Interviewer: What is the target?

Designer: Phosphoglycerate mutase from Sebaldella. The binder is a 76-residue minibinder. Every structure and binding effect discussed here is computed, not measured.

Interviewer: The target sequence is: MEKSECQNEPIFLYIVRHGKTVSNLEAKVHGWTDSPLSELGISQAKKVGEGIKDIVFNTAYSSDIKRAADTAGFILSANKNEKPVLQEVFGLREWNYGGYEGIDEVNMWVPLFEEKNMEFRLDRSNWEEFTALTTDREIADSIARNDPAKTAENYDDILKRAKEGVDFLIKDTAEKGGGNALVVSHGNIIPTILHLYIPDEYNGETVPNCSLTILKIENGKFSLEKVGDTSFIDN

The starting binder is: MSRSPLKDPDFYYPALYYLLKAVEADPDSAEVESLLRALDELDDLPEDIVEDHPDDPEFARRVLAVVAAYRARRAQ

This is the structural model for those sequences.
């Protein structure tokens, strides 16, 4: 009734990692370098779109990288409600791996393991040991330091643009009445966003292709409703 | 049941790709053996490959053949 009681409507970010790509299937690094959705990736996008077809989205965002925008397109195409215009947001881009883009990911990982006096193994048998010795900040900063092209983002670069992009889309959604926003992004940047906005609730869970993560914003407070949910695509 | 790190799809698909490259280089290498052992720990790997890799059916057939041969040797 009073103006103070007309607080901002809750915002729910429906965050989806883009569908599987050709580069994902071939073990190649792709951050800012694009790769098309595979047939599997398209199927995943259609399945998650079908699973959330009844959600009323007031806004929709993706990174400006085509694999994310295409995934958003498949999701919105399946929706039963009037769909918002998709907006592309630079801050939602995947990490920029610089000179590692488009080559075998082994070239990027081997030096990082060697810095920890470990041997990178293709069977990932020592992956948990490696991750216990490092952080996403250390990984991003090491990639940037090791990058022969010197164009990879360090972790502070990633945080700055991610915060700018996510702050923008939250504000834009609030100005449009709040409610549900579709947000399609990438495998490393989604955890980065979760660490940035909800560090006390995010426990480092993986975010599979076309999994659903839901972040609630109410009166400036963030809460994690769901992370990495694959229930819509596990058929 | 499976505790293999390759259960993660982000590791699973690269491992299939690496297996074929390692086999082409040296089918008797320790690397091939370790990849095959790790992949064989996954419950549904051979069946899932055909359904999950529609973009390159020759890739899937080659992986299935290599895994099947490995399983046959172990059954003896």
């Amino acid at each position: 009734m009073e103006k103070s009681e007309c607080q901002n409507e809750p915002i729910f970010l429906y965050i989806v990692r883009h569908g599987k790509t050709v580069s994902n299937l071939e073990a190649k690094v792709h951050g800012w370098t694009d790769s098309p959705l595979s047939e599997l990736g398209i199927s995943q996008a259609k399945k998650v779109g079908e699973g959330i077809k009844d959600i009323v989205f007031n806004t929709a965002y993706s990174s400006d990288i085509k694999r994310a925008a295409d995934t958003a397109g498949f999701i919105l195409s399946a929706n039963k409600n009037e769909k918002p215009v998709l907006q592309e947001v630079f801050g939602l881009r995947e990490w920029n791996y610089g000179g590692y883009e488009g080559i075998d990911e082994v070239n990027m990982w081997v030096p990082l393991f060697e810095e920890k006096n470990m041997e990178f193994r293709l069977d990932r048998s020592n992956w948990e040991e490696f991750t216990a010795l490092t952080t996403d900040r250390e990984i991003a900063d090491s990639i940037a330091r090791n990058d022969p092209a010197k164009t990879a983002e360090n972790y502070d670069d990633i945080l700055k643009r991610a915060k700018e992009g996510v702050d923008f889309l939250i504000k834009d959604t609030a100005e449009k009445g709040g409610g549900n926003a579709l947000v399609v992004s990438h495998g490393n940047i989604i955890p980065t966003i979760l660490h940035l906005y909800i560090p006390d609730e995010y426990n480092g869970e993986t975010v599979p292709n076309c999994s659903l993560t839901i972040l609630k914003i109410e009166n400036g407070k963030f809460s994690l409703e769901k992370v990495g949910d694959t229930s819509f695509i596990d058929n | 049941m499976s505790r293999s790190p390759l259960k993660d799809p982000d590791f699973y698909y690269p491992a299939l790709y690496y297996l074929l490259k390692a086999v082409e280089a040296d089918p008797d290498s320790a690397e091939v053996e370790s990849l095959l052992r790790a992949l064989d720990e996954l419950d549904d790997l051979p069946e899932d490959i055909v359904e999950d890799h529609p973009d390159d059916p020759e890739f899937a057939r080659r992986v299935l053949a290599v895994v099947a041969a490995y399983r046959a040797r172990r059954a003896q």

Where does it sit?

Designer: Mostly against target helices and loops. The site includes a stretch from Arg17 to Lys28, a patch from Asp104 to Val106, a segment from Leu122 to Trp127, and Glu39 and Leu40. It mixes charged and nonpolar side chains.

Interviewer: Take L6T+D10N. Binder Leu6, in the opening loop, rests against target Asp123 and Arg124, while Asp10, in helix 1, forms a salt bridge with target Arg17. What happens?

Designer: Predicted affinity is far lower than for the starting design, our baseline. The variant has no reliable placement on the target. Asparagine gives up the charge and threonine offers less nonpolar surface, so either could be responsible.

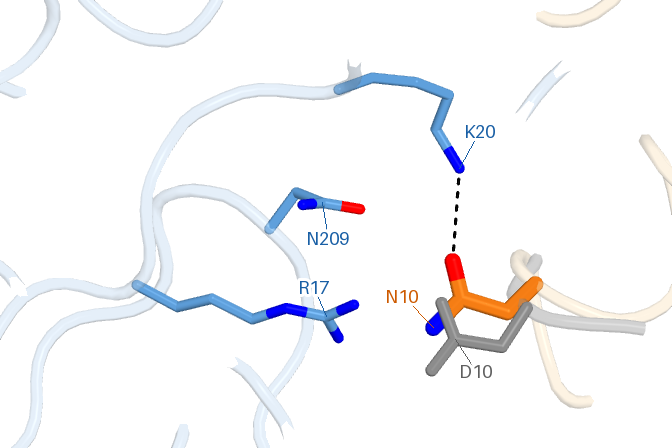
D10N near target Arg17, Lys20 and Asn209, with the old side chain gray, the new one orange and target residues blue. These views use one predicted model apiece and draw its polar contacts as dashes; the text follows the consensus of the predictions, so the two can differ.

Interviewer: What about L6I+E31K+D52H? Leu6 has the same partners, Glu31 in helix 2 leans on target Leu122, and Asp52 in helix 3 has no lasting contact.

Designer: That is predicted to be severely damaging, and the binding position becomes uncertain. A changed branch point at 6 or the charge reversal at 31 might disturb the fit around Leu122 to Arg124, but the effects cannot be separated.

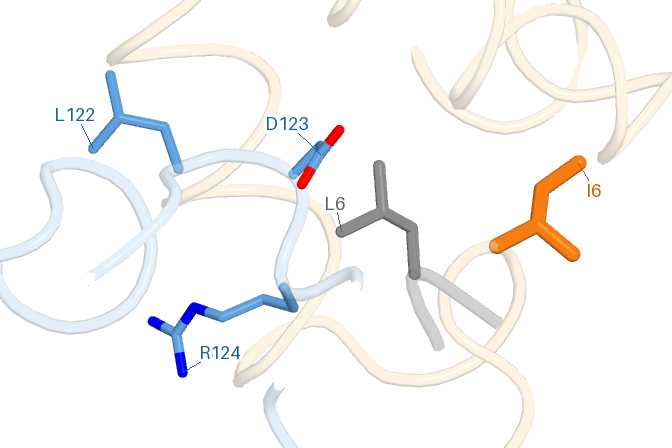
L6I near target Leu122, Asp123 and Arg124, with the variant overlaid on the earlier pose.

Interviewer: And V50E? Binder Val50, in helix 3, makes no persistent contact with the target.

Designer: It is predicted to be advantageous and becomes the baseline. Glu50 stays clear of the target too, and binder Leu6 loses its contact with Arg124. The contacts don't explain the gain.

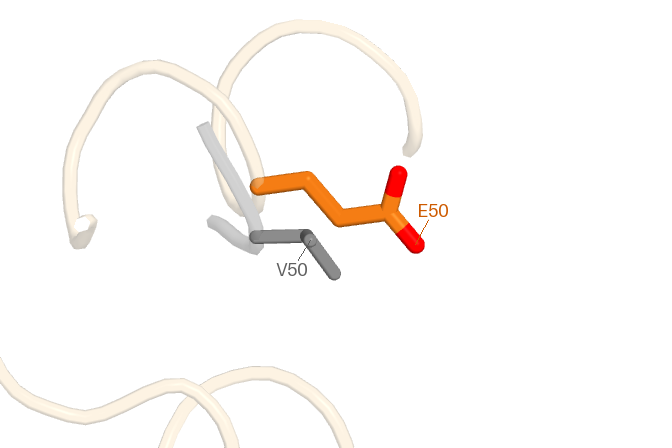
V50E, with no target residue near enough to show.

Interviewer: F11M+K21Q changes helix 1. Phe11 lies against target Arg124 and Trp127, and Lys21 forms a salt bridge with target Asp104.

Designer: The pair is predicted to destabilize the complex greatly, leaving no trustworthy arrangement. Methionine lacks the flat ring that suits arginine and tryptophan neighbors, and glutamine lacks the charge. Either loss could matter.

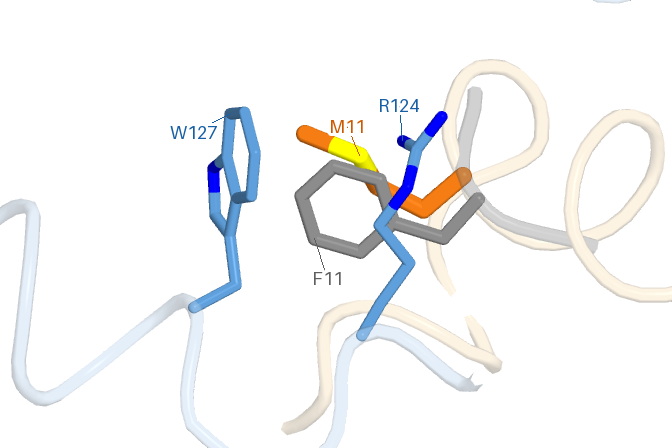
F11M beside target Arg124 and Trp127.

Interviewer: How does L6R+E31D+D52L fare? In the baseline, Leu6 touches target Asp123, Glu31 touches Leu122, and Asp52 grazes Leu40.

Designer: Predicted affinity is lower, and the binder shifts. Asp31 still reaches Leu122, but neither Arg6 nor Leu52 holds a contact. Binder Pro5 leaves Arg124, and Phe11 trades Trp127 for Asp123. That loosening may account for the decline.

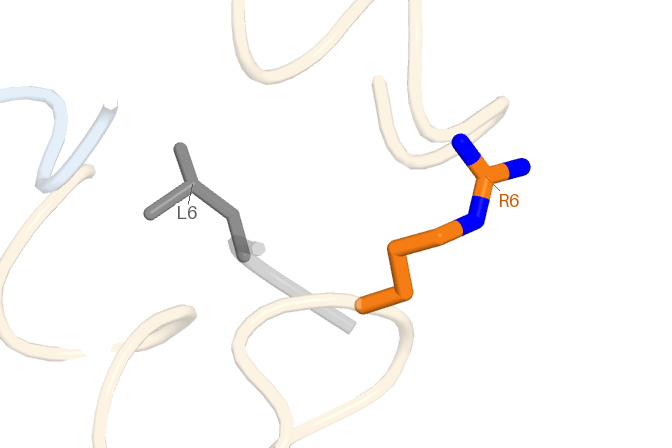
L6R, with the old binder overlaid on the new pose and no target residue near enough to show.

Interviewer: Consider Y18W+E51V. Tyr18, in helix 1, nestles against target Ala27, Val106 and Leu122 and hydrogen-bonds to Asp104 and Glu105. Glu51, in helix 3, has no regular partner.

Designer: The predicted damage is large. Trp18 keeps the nonpolar contacts and touches Asp104, but the hydrogen bonds are gone. Val51 stays off the target. Losing the tyrosine hydroxyl is a plausible cause, though the valine may contribute.

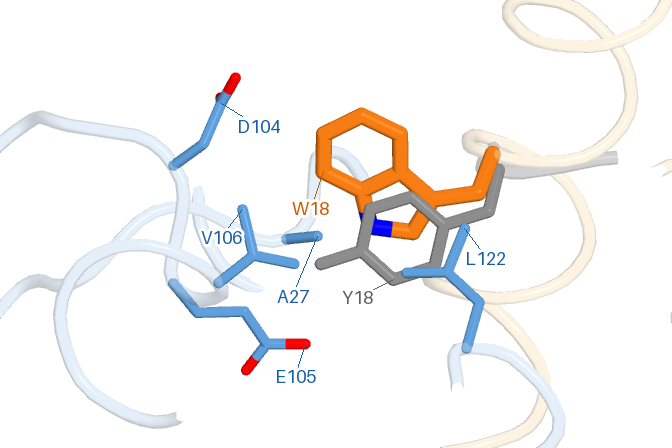
Y18W among target Ala27, Asp104, Glu105, Val106 and Leu122.

Interviewer: What of L6F+E31D+P54N? Leu6 and Glu31 meet target Asp123 and Leu122, and Pro54, in the loop after helix 3, sits against target Glu39.

Designer: Predicted affinity is much lower, despite new contacts. Asn54 touches and hydrogen-bonds to Glu39, binder Pro5 and Ser34 engage Asp123, and the Pro9 backbone bonds to Lys20. Asp31 keeps Leu122. However, Phe6 finds no stable partner, binder Leu35 leaves Leu122, and Tyr18 loses its bond to Glu105. The added contacts apparently don't compensate.

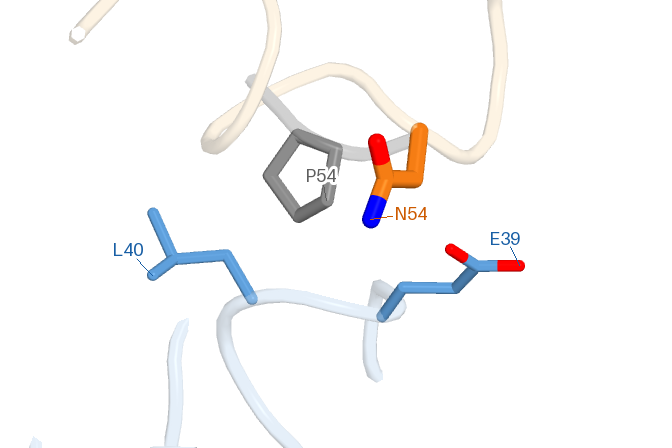
P54N beside target Glu39 and Leu40.

Interviewer: Then F11A+Y18F. Phe11 meets target Arg124 and Trp127, and Tyr18 has its nonpolar neighbors and its bonds to Asp104 and Glu105.

Designer: This is predicted to be highly damaging, with no dependable binding position. Alanine removes a ring and phenylalanine removes a hydroxyl, so packing and hydrogen bonding probably both suffer.

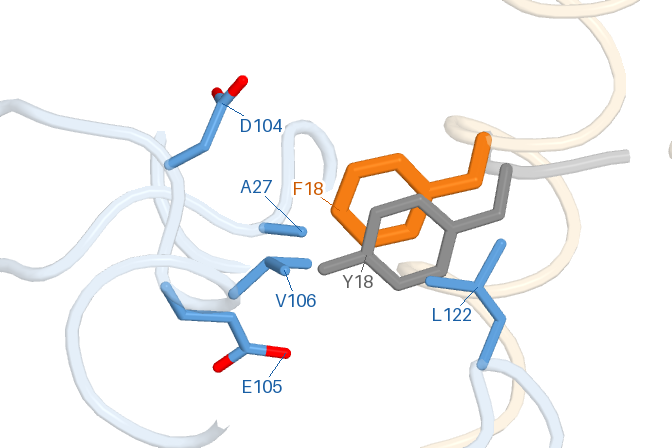
Y18F among target Ala27, Asp104, Glu105, Val106 and Leu122.

Interviewer: How about D8N+A68E? Asp8, in the opening loop, brushes target Thr206. Ala68, in helix 4, has no consistent contact.

Designer: Together they are predicted to stabilize the complex, and both enter the baseline. Asn8 still only brushes Thr206, and Glu68 stays off the target. Binder Asp55 gains a hydrogen bond to the backbone of target Leu40, while Tyr18 loses its bond to Glu105. The new bond may help, but neither mutation has an evident direct role.

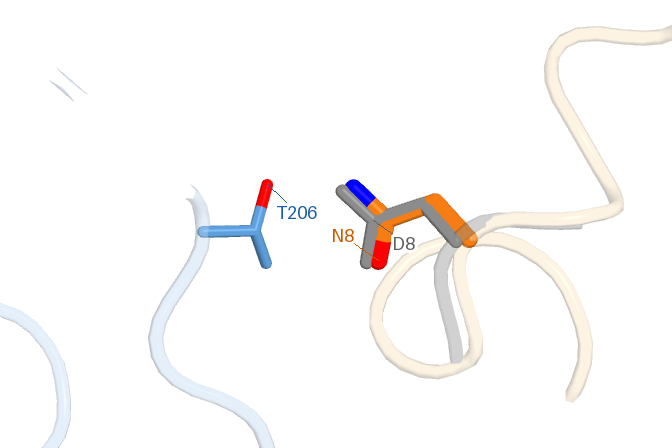
D8N near target Thr206.

Interviewer: P9W+Y18M returns to helix 1. Pro9 lightly touches target Lys20, and Tyr18 sits against Ala27, Val106 and Leu122.

Designer: Predicted affinity is drastically lower, and the binder cannot be placed with any certainty. Tryptophan may crowd the start of the helix, while methionine supplies neither tyrosine's ring nor its hydroxyl.

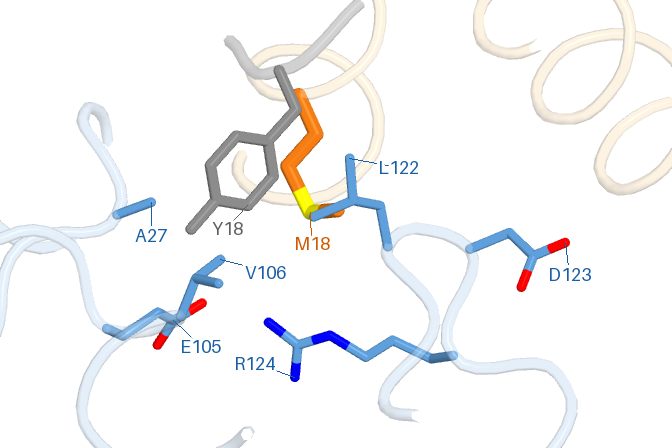
Y18M near target Ala27, Glu105, Val106 and Leu122 to Arg124, with the variant overlaid on the earlier pose.

Interviewer: What does L35F do? Binder Leu35, in helix 2, rests against target Leu122 and Asp123.

Designer: Alone, it is predicted to destabilize the complex severely, and no convincing arrangement emerges. Both side chains are hydrophobic, so I infer that shape matters here. A larger, rigid ring may not fit where leucine does.

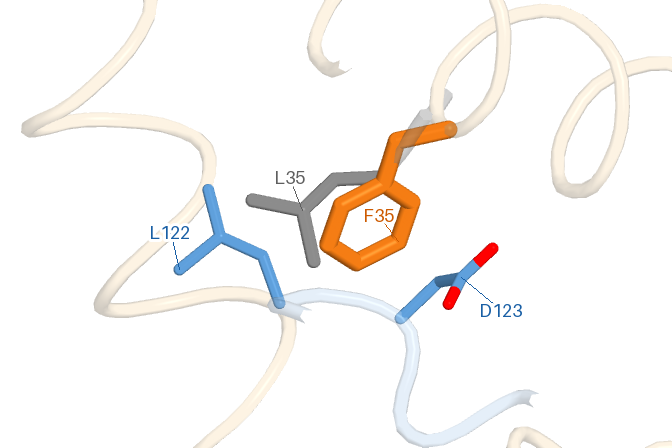
L35F beside target Leu122 and Asp123.

Interviewer: And Y13K? Tyr13, in helix 1, lies against target Lys20, Leu25 and Leu40.

Designer: It is predicted to be damaging. Lys13 hydrogen-bonds to the backbone of target Thr21, and Tyr18 regains Glu105, but the ring's packing disappears. Binder Asp10 also loses a baseline salt bridge to Lys20, Pro54 leaves Leu40, and Asp55 leaves Ser38. A ring probably suits the leucines better, and a positive charge may be unwelcome beside Lys20.

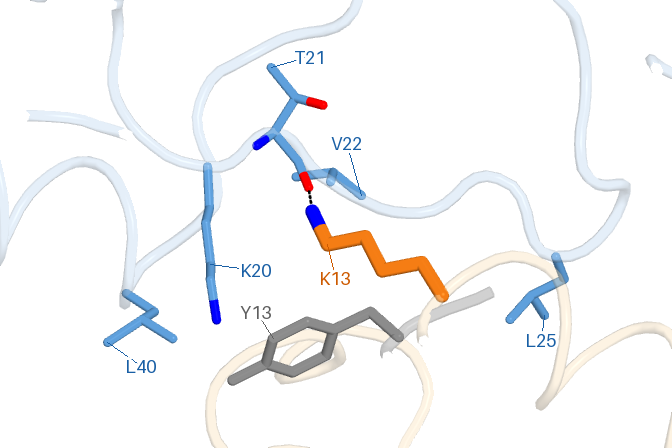
Y13K among target Lys20, Thr21, Val22, Leu25 and Leu40.

Interviewer: Take P46D+H53Y+P54H. In helix 3, Pro46 has no lasting contact and His53 skims target Leu25. Pro54 now rests on target Leu40.

Designer: Predicted affinity is higher, so all three join the baseline. Tyr53 still skims Leu25, while Asp46 and His54 hold no contacts. Binder Leu6 picks up Asp123 again, but Asp55 loses Ser38 and its bonds to the Glu39 and Leu40 backbone, and binder Lys21 approaches the similarly charged target Lys28. These contacts offer no clear explanation.

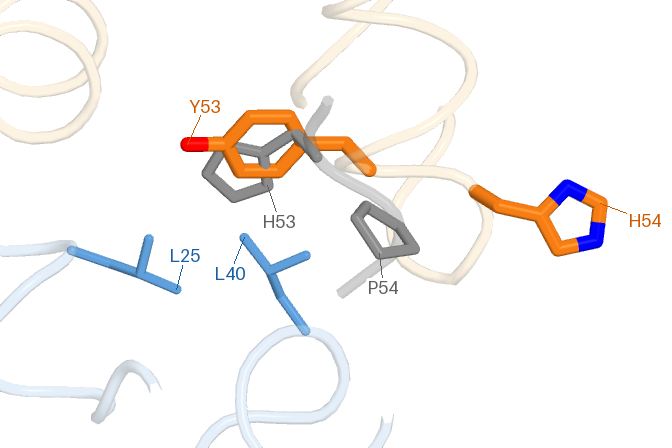
P54H and H53Y near target Leu25 and Leu40.

Interviewer: What about D10L+Y17F? Asp10 forms salt bridges with target Arg17 and Lys20, and Tyr17, also in helix 1, leans on target Glu26.

Designer: That is predicted to be strongly damaging. Phe17 keeps Glu26, Leu10 touches Thr206, binder Pro9 meets Pro208, and Lys21 moves away from Lys28. But the salt bridges are gone. As with D10N, losing the negative charge is a likely cause, though neither variant isolates it.

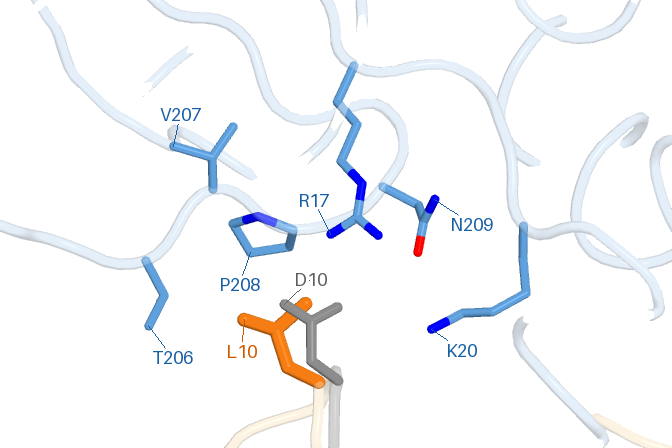
D10L near target Arg17, Lys20 and Thr206 to Asn209.

Interviewer: And Y18F+L35R+D52S? Tyr18 contacts target Ala27, Val106 and Leu122 and hydrogen-bonds to Asp104. Leu35 meets Leu122 and Asp123, and Asp52 rests on Leu40.

Designer: Predicted affinity is far lower, with no credible placement. The missing hydroxyl at 18 and a long, charged side chain against Leu122 are both suspects, and Ser52 may contribute.

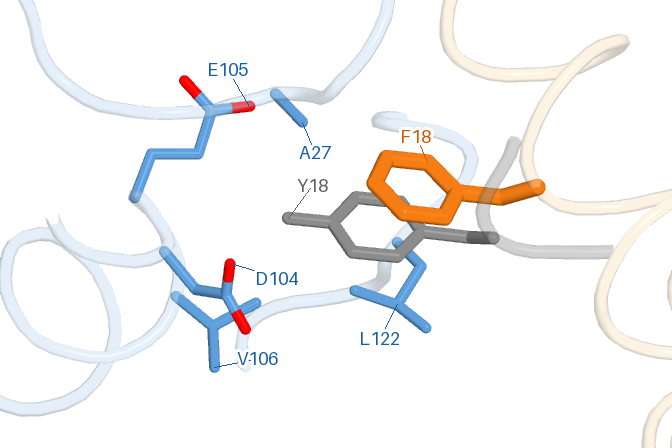
Y18F beside target Ala27, Asp104, Glu105, Val106 and Leu122.

Interviewer: Which design comes out best?

Designer: The one carrying D8N+P46D+V50E+H53Y+P54H+A68E. Its predicted affinity is far higher than the starting design's, and its interface is modelled with confidence. Its sequence is: MSRSPLKNPDFYYPALYYLLKAVEADPDSAEVESLLRALDELDDLDEDIEEDYHDDPEFARRVLAVVEAYRARRAQ

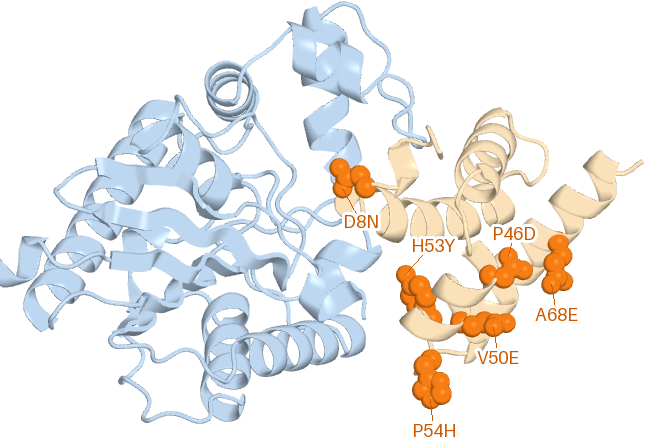
The final complex, with the target pale blue, the binder pale orange and side chains that differ from the start as orange spheres.

Interviewer: So what does this target want from a binder?

Designer: The predictions favor keeping the contact face of helix 1. That means a negative charge at binder position 10 for target Arg17 and Lys20, and aromatic rings at 11 for Arg124 and Trp127 and at 13 for Lys20, Leu25 and Leu40. Position 18 favors tyrosine, whose ring meets Ala27, Val106 and Leu122 while it hydrogen-bonds to Asp104. Leucines at 6 and 35, with Glu31, cover target Leu122 and Asp123.

They argue against lysine at 13 and phenylalanine at 35, each tested alone. Neutralizing 10 or replacing 6, 11, 18 or 31 also looks risky, though that evidence comes from combined mutations. The predicted gains come from mostly polar or acidic replacements at the edge of the interface or away from it, with the central side chains left in place.